# Substitutions in a minibinder against a NADAR family protein

The target was a NADAR family protein, or possibly one domain of it.

Target sequence: MQNAKVIDFFDGEWKYLSNFYGGPIIYNCLKYGTVEAAFQAQKTLLKNVQFEFTLMTAPQAKRAGRKVLLRRDWNEVKDKIMEDLVRLKFQIPKYREVLLSTGDAELVEGNWWKDTYWGVCAGIGHNKLGKILMKIRSELRRS

Starting binder: DDDDDDDDEDEEALQRLADNFKMALNLLKSGSGKSRKDIIDLLTAADKRSEGNPRFDSARQEFRDLLRQ

Here is the predicted structure of the unmutated complex.
């Protein structure tokens, strides 16, 4: 009975729930170091630009991603892309074990940098990454 | 000081470069016409990032050889 447990920051023992940790991730024939690098690269359809992200750490990719000229359909595809990338990551046994070890805990990407789309900052946010993680946890539990 | 950590991240990036170069060479050899321009763009980027590093001399030569076909 762990229904009341909340994991609200993806650090310490839970750092592998964060997009900044864990990999490599192979997506559309390119190997990236992290989900963050893969995600930021998908802001463009240009293969040569996507390639540059394969050489980046997650912090470098986040900074570089702010400079990318966004593909026209980015807002339509970004949630599915994030879900697909996170699903790939958590098929890797060591990360799957971490995600499953969270039991039935609510998963919340708490953060200090005001990301209220993917996470929660100061009690405010959609927590879309946390929701994706809980969805994939359920999928892994059924398989 | 984090010099050792930086070296590990550099080696991981170099290994990803090697892996991506090899994967793109394999794609070019498979002959997919629909994605050929994209594969060449990937290989050109990998080749540029491999300049001056002997670790990639074989992959770079294979790329040049395949272009002559």
């Amino acid at each position: 009975m762990q229904n009341a447990k909340v994991i609200d920051f993806f650090d310490g023992e839970w750092k592998y729930l964060s997009n900044f940790y864990g990999g490599p991730i192979i997506y559309n024939c390119l190997k990236y170091g992290t989900v963050e690098a893969a995600f930021q690269a998908q802001k463009t359809l240009l293969k040569n630009v996507q390639f540059e992200f394969t050489l980046m750490t997650a912090p470098q990719a986040k900074r570089a991603g702010r400079k990318v000229l966004l593909r026209r359909d980015w807002n339509e595809v970004k949630d599915k892309i994030m879900e697909d990338l996170v699903r790939l990551k958590f098929q890797i046994p060591k990360y799957r074990e971490v995600l499953l070890s969270t039991g039935d805990a609510e998963l919340v990407e708490g953060n200090w940098w005001k990301d209220t789309y993917w996470g929660v900052c100061a009690g405010i946010g959609h927590n879309k990454l946390g929701k994706i993680l809980m969805k994939i946890r359920s999928e892994l539990r059924r398989s | 000081d984090d010099d050792d950590d930086d070296d590990d991240e550099d080696e991981e990036a170099l290994q990803r470069l090697a892996d991506n170069f090899k994967m793109a060479l394999n794609l070019l050899k498979s002959g997919s016409g629909k994605s050929r321009k994209d594969i060449i763009d990937l290989l050109t980027a990998a080749d540029k990032r491999s300049e001056g590093n002997p670790r990639f001399d074989s992959a770079r030569q294979e790329f040049r050889d395949l272009l002559r076909q």

Every structure and binding effect here was predicted by computation, not measured in a laboratory.

## Trial 1: L17I, A45M and R49I

We began with three substitutions. The binder's Leu17, in helix 1, and Ala45, in helix 2, both rested against the target's Phe51. Its Arg49 formed a salt bridge with the target's Glu52 and touched Leu55.

When we made these changes, predicted binding fell sharply. The variant could not be placed reliably on the target, and we could not single out a cause.

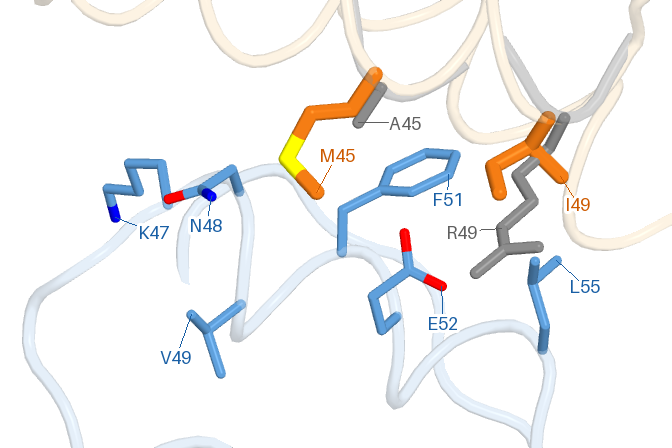
R49I and A45M near target Phe51, Glu52 and Leu55, overlaid on the earlier pose, with old side chains gray, new ones orange and target residues blue. The close-ups each come from a single predicted structure, whose polar contacts are dashed; a bond that most other predictions lack is treated as absent in the text.

## Trial 2: N20Y

The binder's Asn20, in helix 1, lay against the target's Leu30 and Lys31 and hydrogen-bonded to the Lys31 backbone.

The N20Y variant was predicted to be a much weaker binder. No dependable pose emerged. Tyrosine probably could not fit where a short amide had reached the target's backbone.

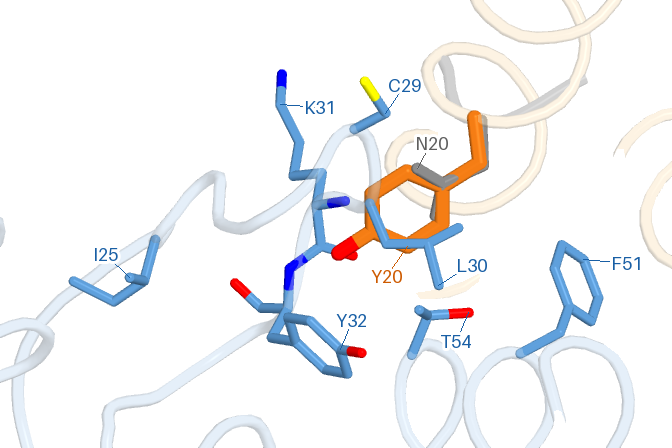
N20Y near target Leu30, Lys31 and Phe51, with the designs superimposed.

## Trial 3: E9L

The binder's Glu9, in a loop before helix 1, only grazed the target's Thr57.

In the model, E9L favored binding. The new leucine settled against the target's Leu55, and covering that hydrophobic side chain likely explained the gain. We carried E9L forward in the best design so far.

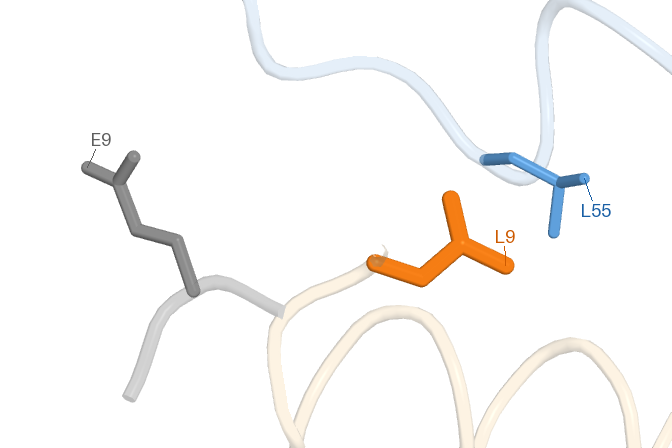
E9L beside target Leu55, with the designs superimposed.

## Trial 4: D19L, K34R and L42K

The binder's Asp19 had a salt bridge to the target's Lys31, and its loop residue Lys34 brushed Cys29. Its Leu42, in helix 2, sat among the target's Leu30, Lys47 and Phe51.

With these substitutions, predicted binding dropped steeply, and the pose became uncertain. Lysine at 42 would have put a charge between hydrophobic residues and near another lysine, a plausible cause that this trial did not isolate.

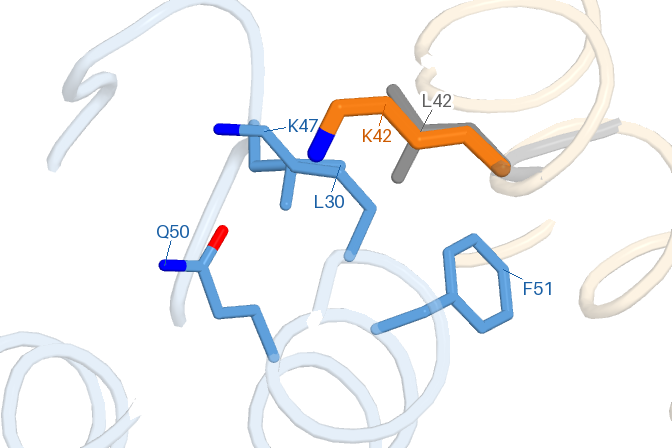
L42K near target Leu30, Lys47 and Phe51, with the designs superimposed.

## Trial 5: L42V, A45Y and R49E

All three lay in the binder's helix 2. Leu42 touched the target's Leu30, Lys47 and Phe51, Ala45 now met Asn48 as well as Phe51, and Arg49 met Glu52 and Leu55.

This variant was computed to bind far more weakly than the best design so far. Val42 lost the target's Lys47, Tyr45 picked it up, and Glu49 kept only Leu55. The binder's Arg16 gained a hydrogen bond to the target's Met56 backbone, and its Met23 reached Ile26. Turning the salt bridge into a pair of like charges may have contributed to the loss.

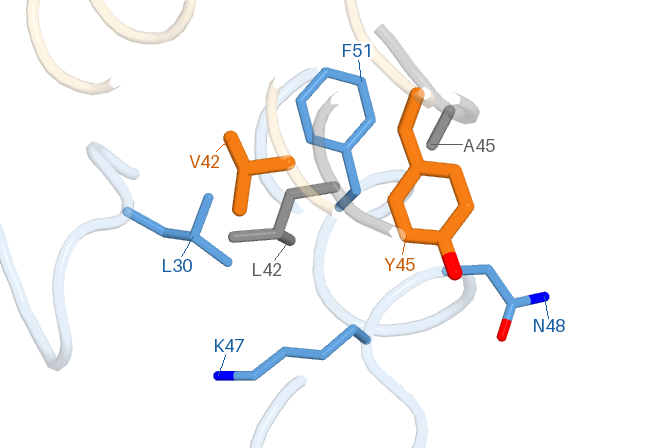
L42V and A45Y beside target Leu30, Lys47, Asn48 and Phe51.

## Trial 6: D38E

The binder's Asp38, in helix 2, leaned on the target's Lys47.

D38E had an essentially neutral influence on predicted binding. Glutamate kept the charge and the contact, so its extra length apparently mattered little. We retained aspartate.

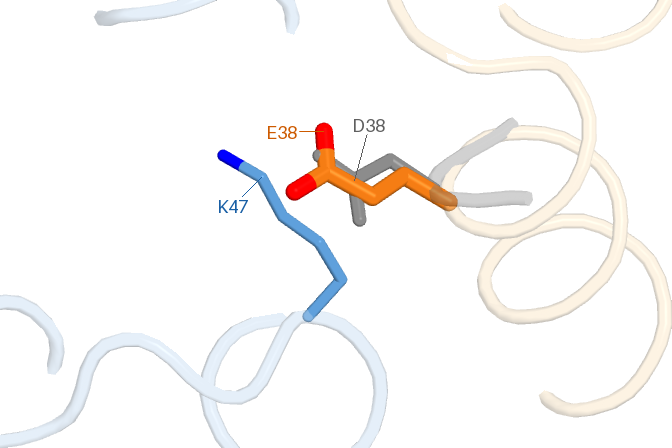
D38E beside target Lys47.

## Trial 7: A45Y

Here A45Y came alone, replacing the small binder side chain that touched the target's Asn48 and Phe51.

Modelled binding went down. Tyr45 kept both neighbors and added a hydrogen bond to the target's Glu52, but the binder's Asp38 lost Lys47. The large ring may have nudged helix 2 away, at a cost the new bond did not repay.

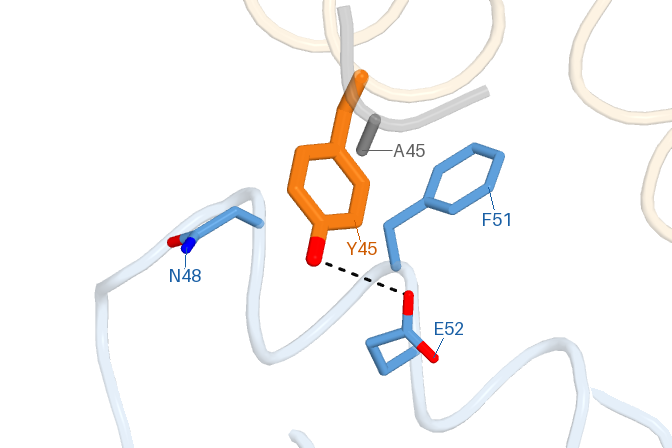
A45Y beside target Asn48, Phe51 and Glu52.

## Trial 8: A46P

The binder's Ala46, also in helix 2, sat against the target's Phe51.

The A46P variant was expected to bind far less well, and it had no trustworthy pose. Proline lacks the backbone NH that a helix needs, so it probably distorted this stretch.

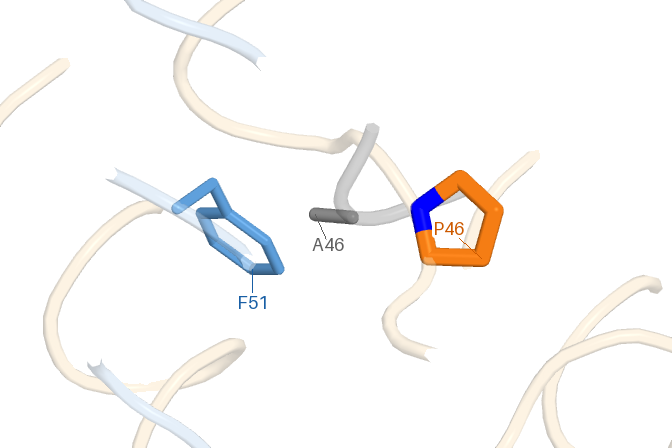
A46P near target Phe51, with the designs superimposed.

## Trial 9: L27M

The binder's Leu27, in helix 1, touched the target's Cys29.

L27M made little difference to computed binding. Methionine reached the same cysteine, suggesting that either hydrophobic side chain served. Leucine stayed.

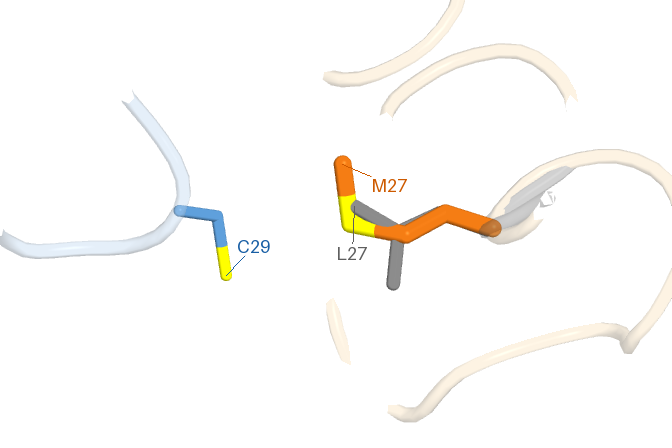
L27M beside target Cys29.

## Trial 10: R16K

The binder's Arg16, in helix 1, stretched along the target's Lys31, Tyr32 and Gly33 and hydrogen-bonded to the Thr54 backbone.

With lysine there, predicted binding fell a long way. Lys16 merely skimmed the target's Gly33, Thr54, Leu55 and Met56, and the hydrogen bond vanished. The charge was unchanged, so arginine's reach and flat guanidinium group were probably what counted.

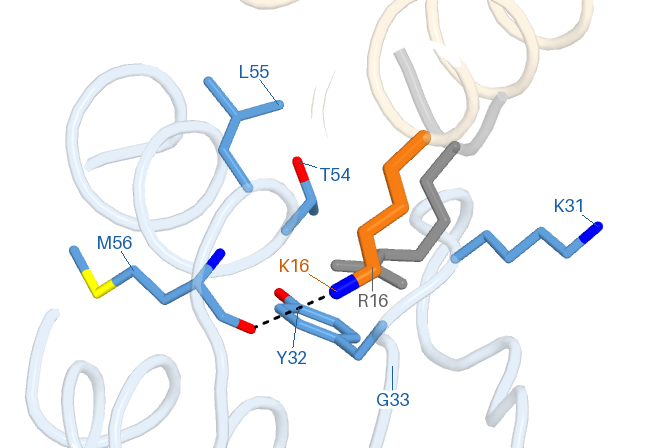
R16K near target Lys31, Tyr32, Gly33 and Thr54.

## Trial 11: D19E, L27S and R49L

The binder's Asp19 and Arg49 formed salt bridges with the target's Lys31 and Glu52, respectively, while its Leu27 touched Cys29.

The variant was much the weaker binder in the prediction. Glu19 preserved its bridge, but Ser27 made no lasting contact, and Leu49 lay against the target's Phe51 and Leu55 without Glu52. The binder's Arg16 also lost Lys31. Any of these losses could have mattered.

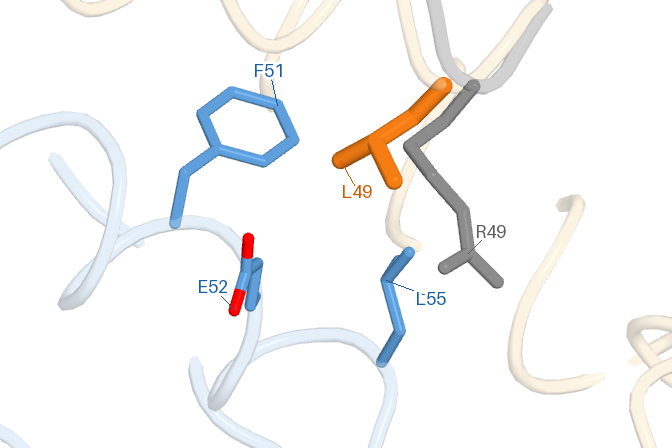
R49L beside target Phe51, Glu52 and Leu55.

## Trial 12: L17G, L42V and A46R

The binder's Leu17, Leu42 and Ala46 all touched the target's Phe51, with Leu42 also reaching Leu30 and Lys47.

These substitutions strongly disfavored predicted binding and left no credible pose. Shrinking two side chains while adding a large charged one likely spoiled the fit around Phe51.

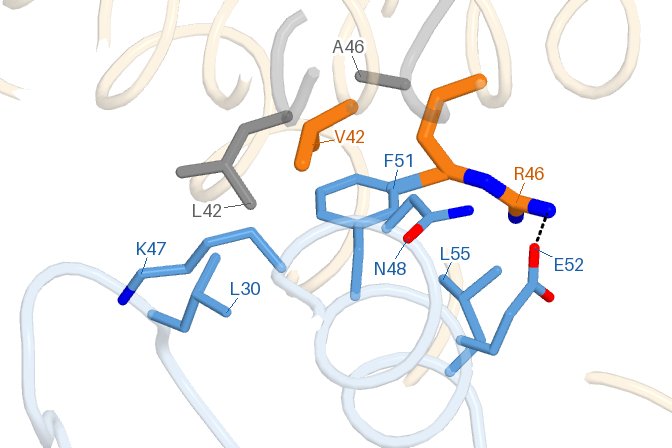
L42V and A46R near target Leu30, Lys47 and Phe51.

## Trial 13: N20D, D41E and A46Q

The binder's Asn20 bonded to the target's Lys31 backbone and touched Leu30 and Phe51. In helix 2, Asp41 hardly reached the target's Lys47, and Ala46 met Phe51.

When all three changed, computed binding dropped sharply, and the model could not settle on a pose. Aspartate lacks asparagine's hydrogen-bond donor, and glutamine may have crowded Phe51, but their effects could not be separated.

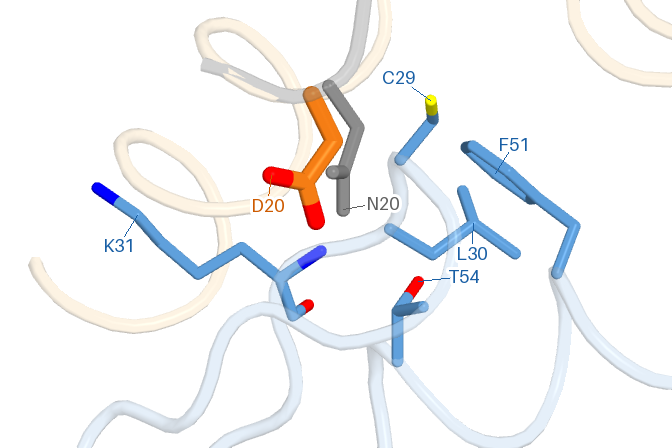
N20D near target Leu30, Lys31 and Phe51, with the designs superimposed.

## Trial 14: L17F

Next came a single substitution at the binder's Leu17, which rested against the target's Phe51.

The L17F variant was predicted to bind much more weakly. Phe17 still touched Phe51 and also reached the target's Leu55, so the contacts did not explain the loss. Perhaps the rigid ring fitted poorly.

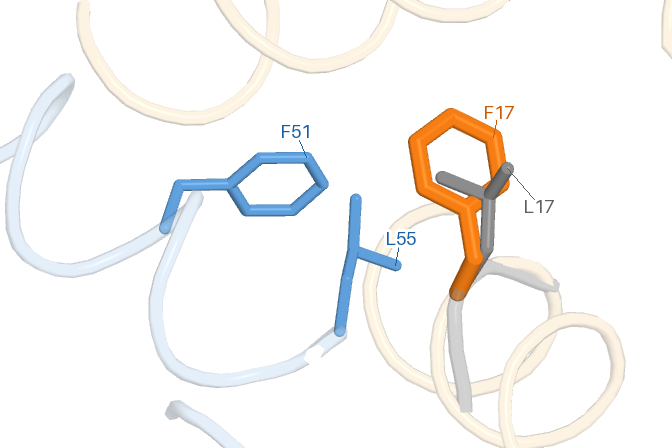
L17F beside target Phe51 and Leu55.

## Trial 15: A46S

We returned to the binder's Ala46, beside the target's Phe51.

A46S disfavored binding in the model, though less severely than proline had. Ser46 kept Phe51, while the binder's Ala45 lost the target's Asn48. Serine is more polar than alanine and less inclined to form a helix, and either property could have hurt.

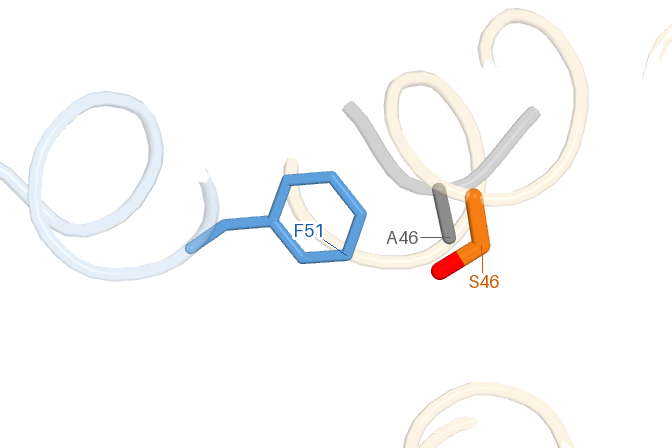
A46S beside target Phe51.

## Trial 16: M23Y, A45G and R49L

The binder's Met23, in helix 1, touched the target's Cys29. Its Ala45 met Asn48 and Phe51, and its Arg49 paired with Glu52.

With these substitutions, expected binding fell heavily. Tyr23 kept Cys29, Gly45 scarcely reached Phe51, and Leu49 touched Phe51, Glu52 and Leu55 without a salt bridge. The binder's Leu17 gained the target's Leu55, but its Asp19 and Asn20 no longer nestled against Lys31, and its Leu27 left Cys29. This suggested that the whole binder had shifted.

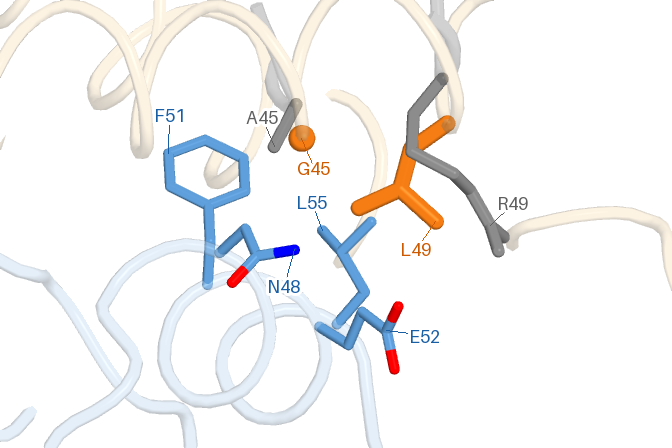
R49L and A45G near target Asn48, Phe51, Glu52 and Leu55.

## Trial 17: R16D

R16D reversed the charge of the binder's Arg16, which spanned the target's Lys31 to Gly33 and bonded to the Thr54 backbone.

The variant was computed to be a far weaker binder. Asp16 formed a salt bridge with the target's Lys31 but lost arginine's other interactions. As with lysine, charge apparently could not replace shape and hydrogen bonding.

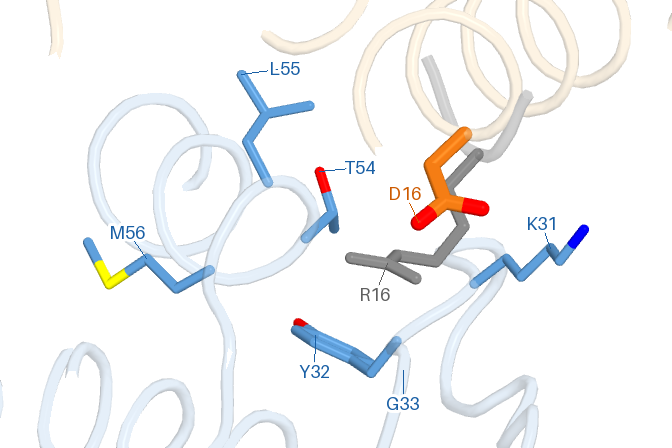
R16D near target Lys31, Tyr32, Gly33 and Thr54.

## Trial 18: D19W, A24L and K34M

The binder's Asp19 held its salt bridge to the target's Lys31. Its Ala24, also in helix 1, had no consistent target contact, and its Lys34 only brushed Cys29.

Together, these substitutions favored predicted binding. Trp19 gave up the bridge and lay against the target's Ile26 and Lys31. Leu24 reached Leu30 and Phe51, and Met34 met Cys29, which the binder's Met23 no longer touched. Broader hydrophobic contact likely outweighed the losses, though no single substitution could take the credit. All three were carried forward in the best design so far.

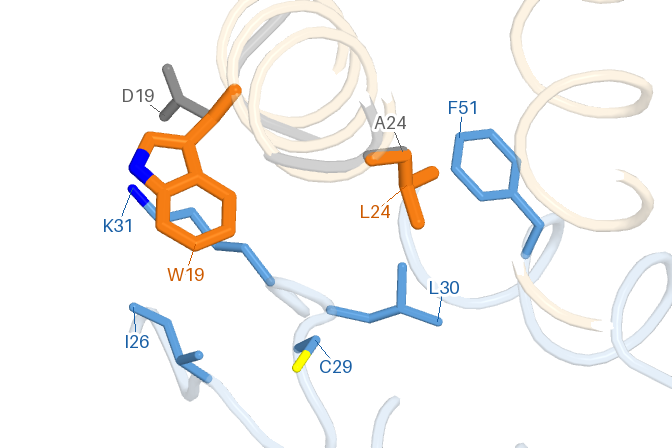
D19W and A24L beside target Ile26, Leu30, Lys31 and Phe51.

## Trial 19: D38N

D38N removed the charge from the binder's Asp38, next to the target's Lys47.

Predicted binding stayed about where it was. Asn38 kept the contact, suggesting that the charge contributed little. We retained aspartate.

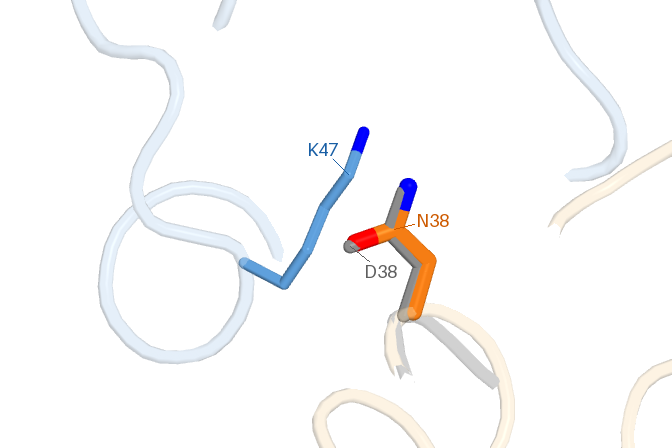
D38N beside target Lys47.

## What this target wants from a binder

The best design overall came from trial 18 and carried E9L, D19W, A24L and K34M. It was predicted to bind far better than the starting design, with a confidently modelled interface.

Final binder: DDDDDDDDLDEEALQRLAWNFKMLLNLLKSGSGMSRKDIIDLLTAADKRSEGNPRFDSARQEFRDLLRQ

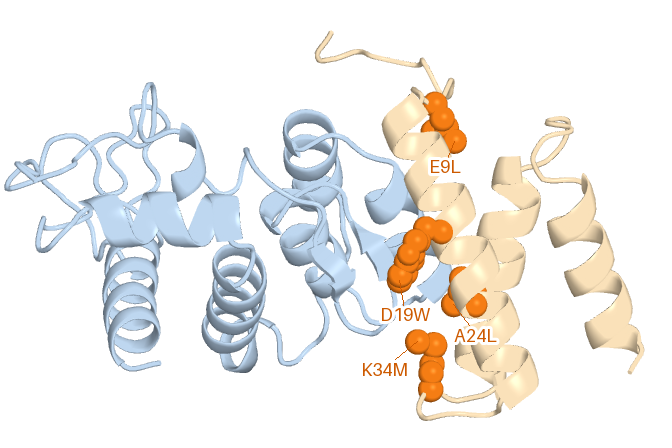
The final complex, with the target pale blue, the binder pale orange and the side chains that differ from the start as orange spheres.

The predictions favored a snug hydrophobic surround for the target's Phe51, built from the binder's Leu17, Leu24, Leu42, Ala45 and Ala46. Leucine was preferred to phenylalanine at 17, and alanine to tyrosine at 45 and to serine or proline at 46.

They also favored the binder's Arg16 and Asn20, which hydrogen-bonded to the target's backbone at Thr54 and Lys31. The binder's Arg49, paired with the target's Glu52, looked worth keeping too, although it was never changed alone.

The predicted gains came from added hydrophobic contact: the binder's Leu9 against the target's Leu55, and, as a group, Trp19, Leu24 and Met34 against the target's Ile26, Cys29, Leu30, Lys31 and Phe51. Binder position 27 accepted leucine or methionine, and 38 accepted aspartate, glutamate or asparagine.

The predictions argued against replacing the two backbone-bonding residues, breaking helix 2, or crowding its small alanines, even in exchange for a new salt bridge or hydrogen bond.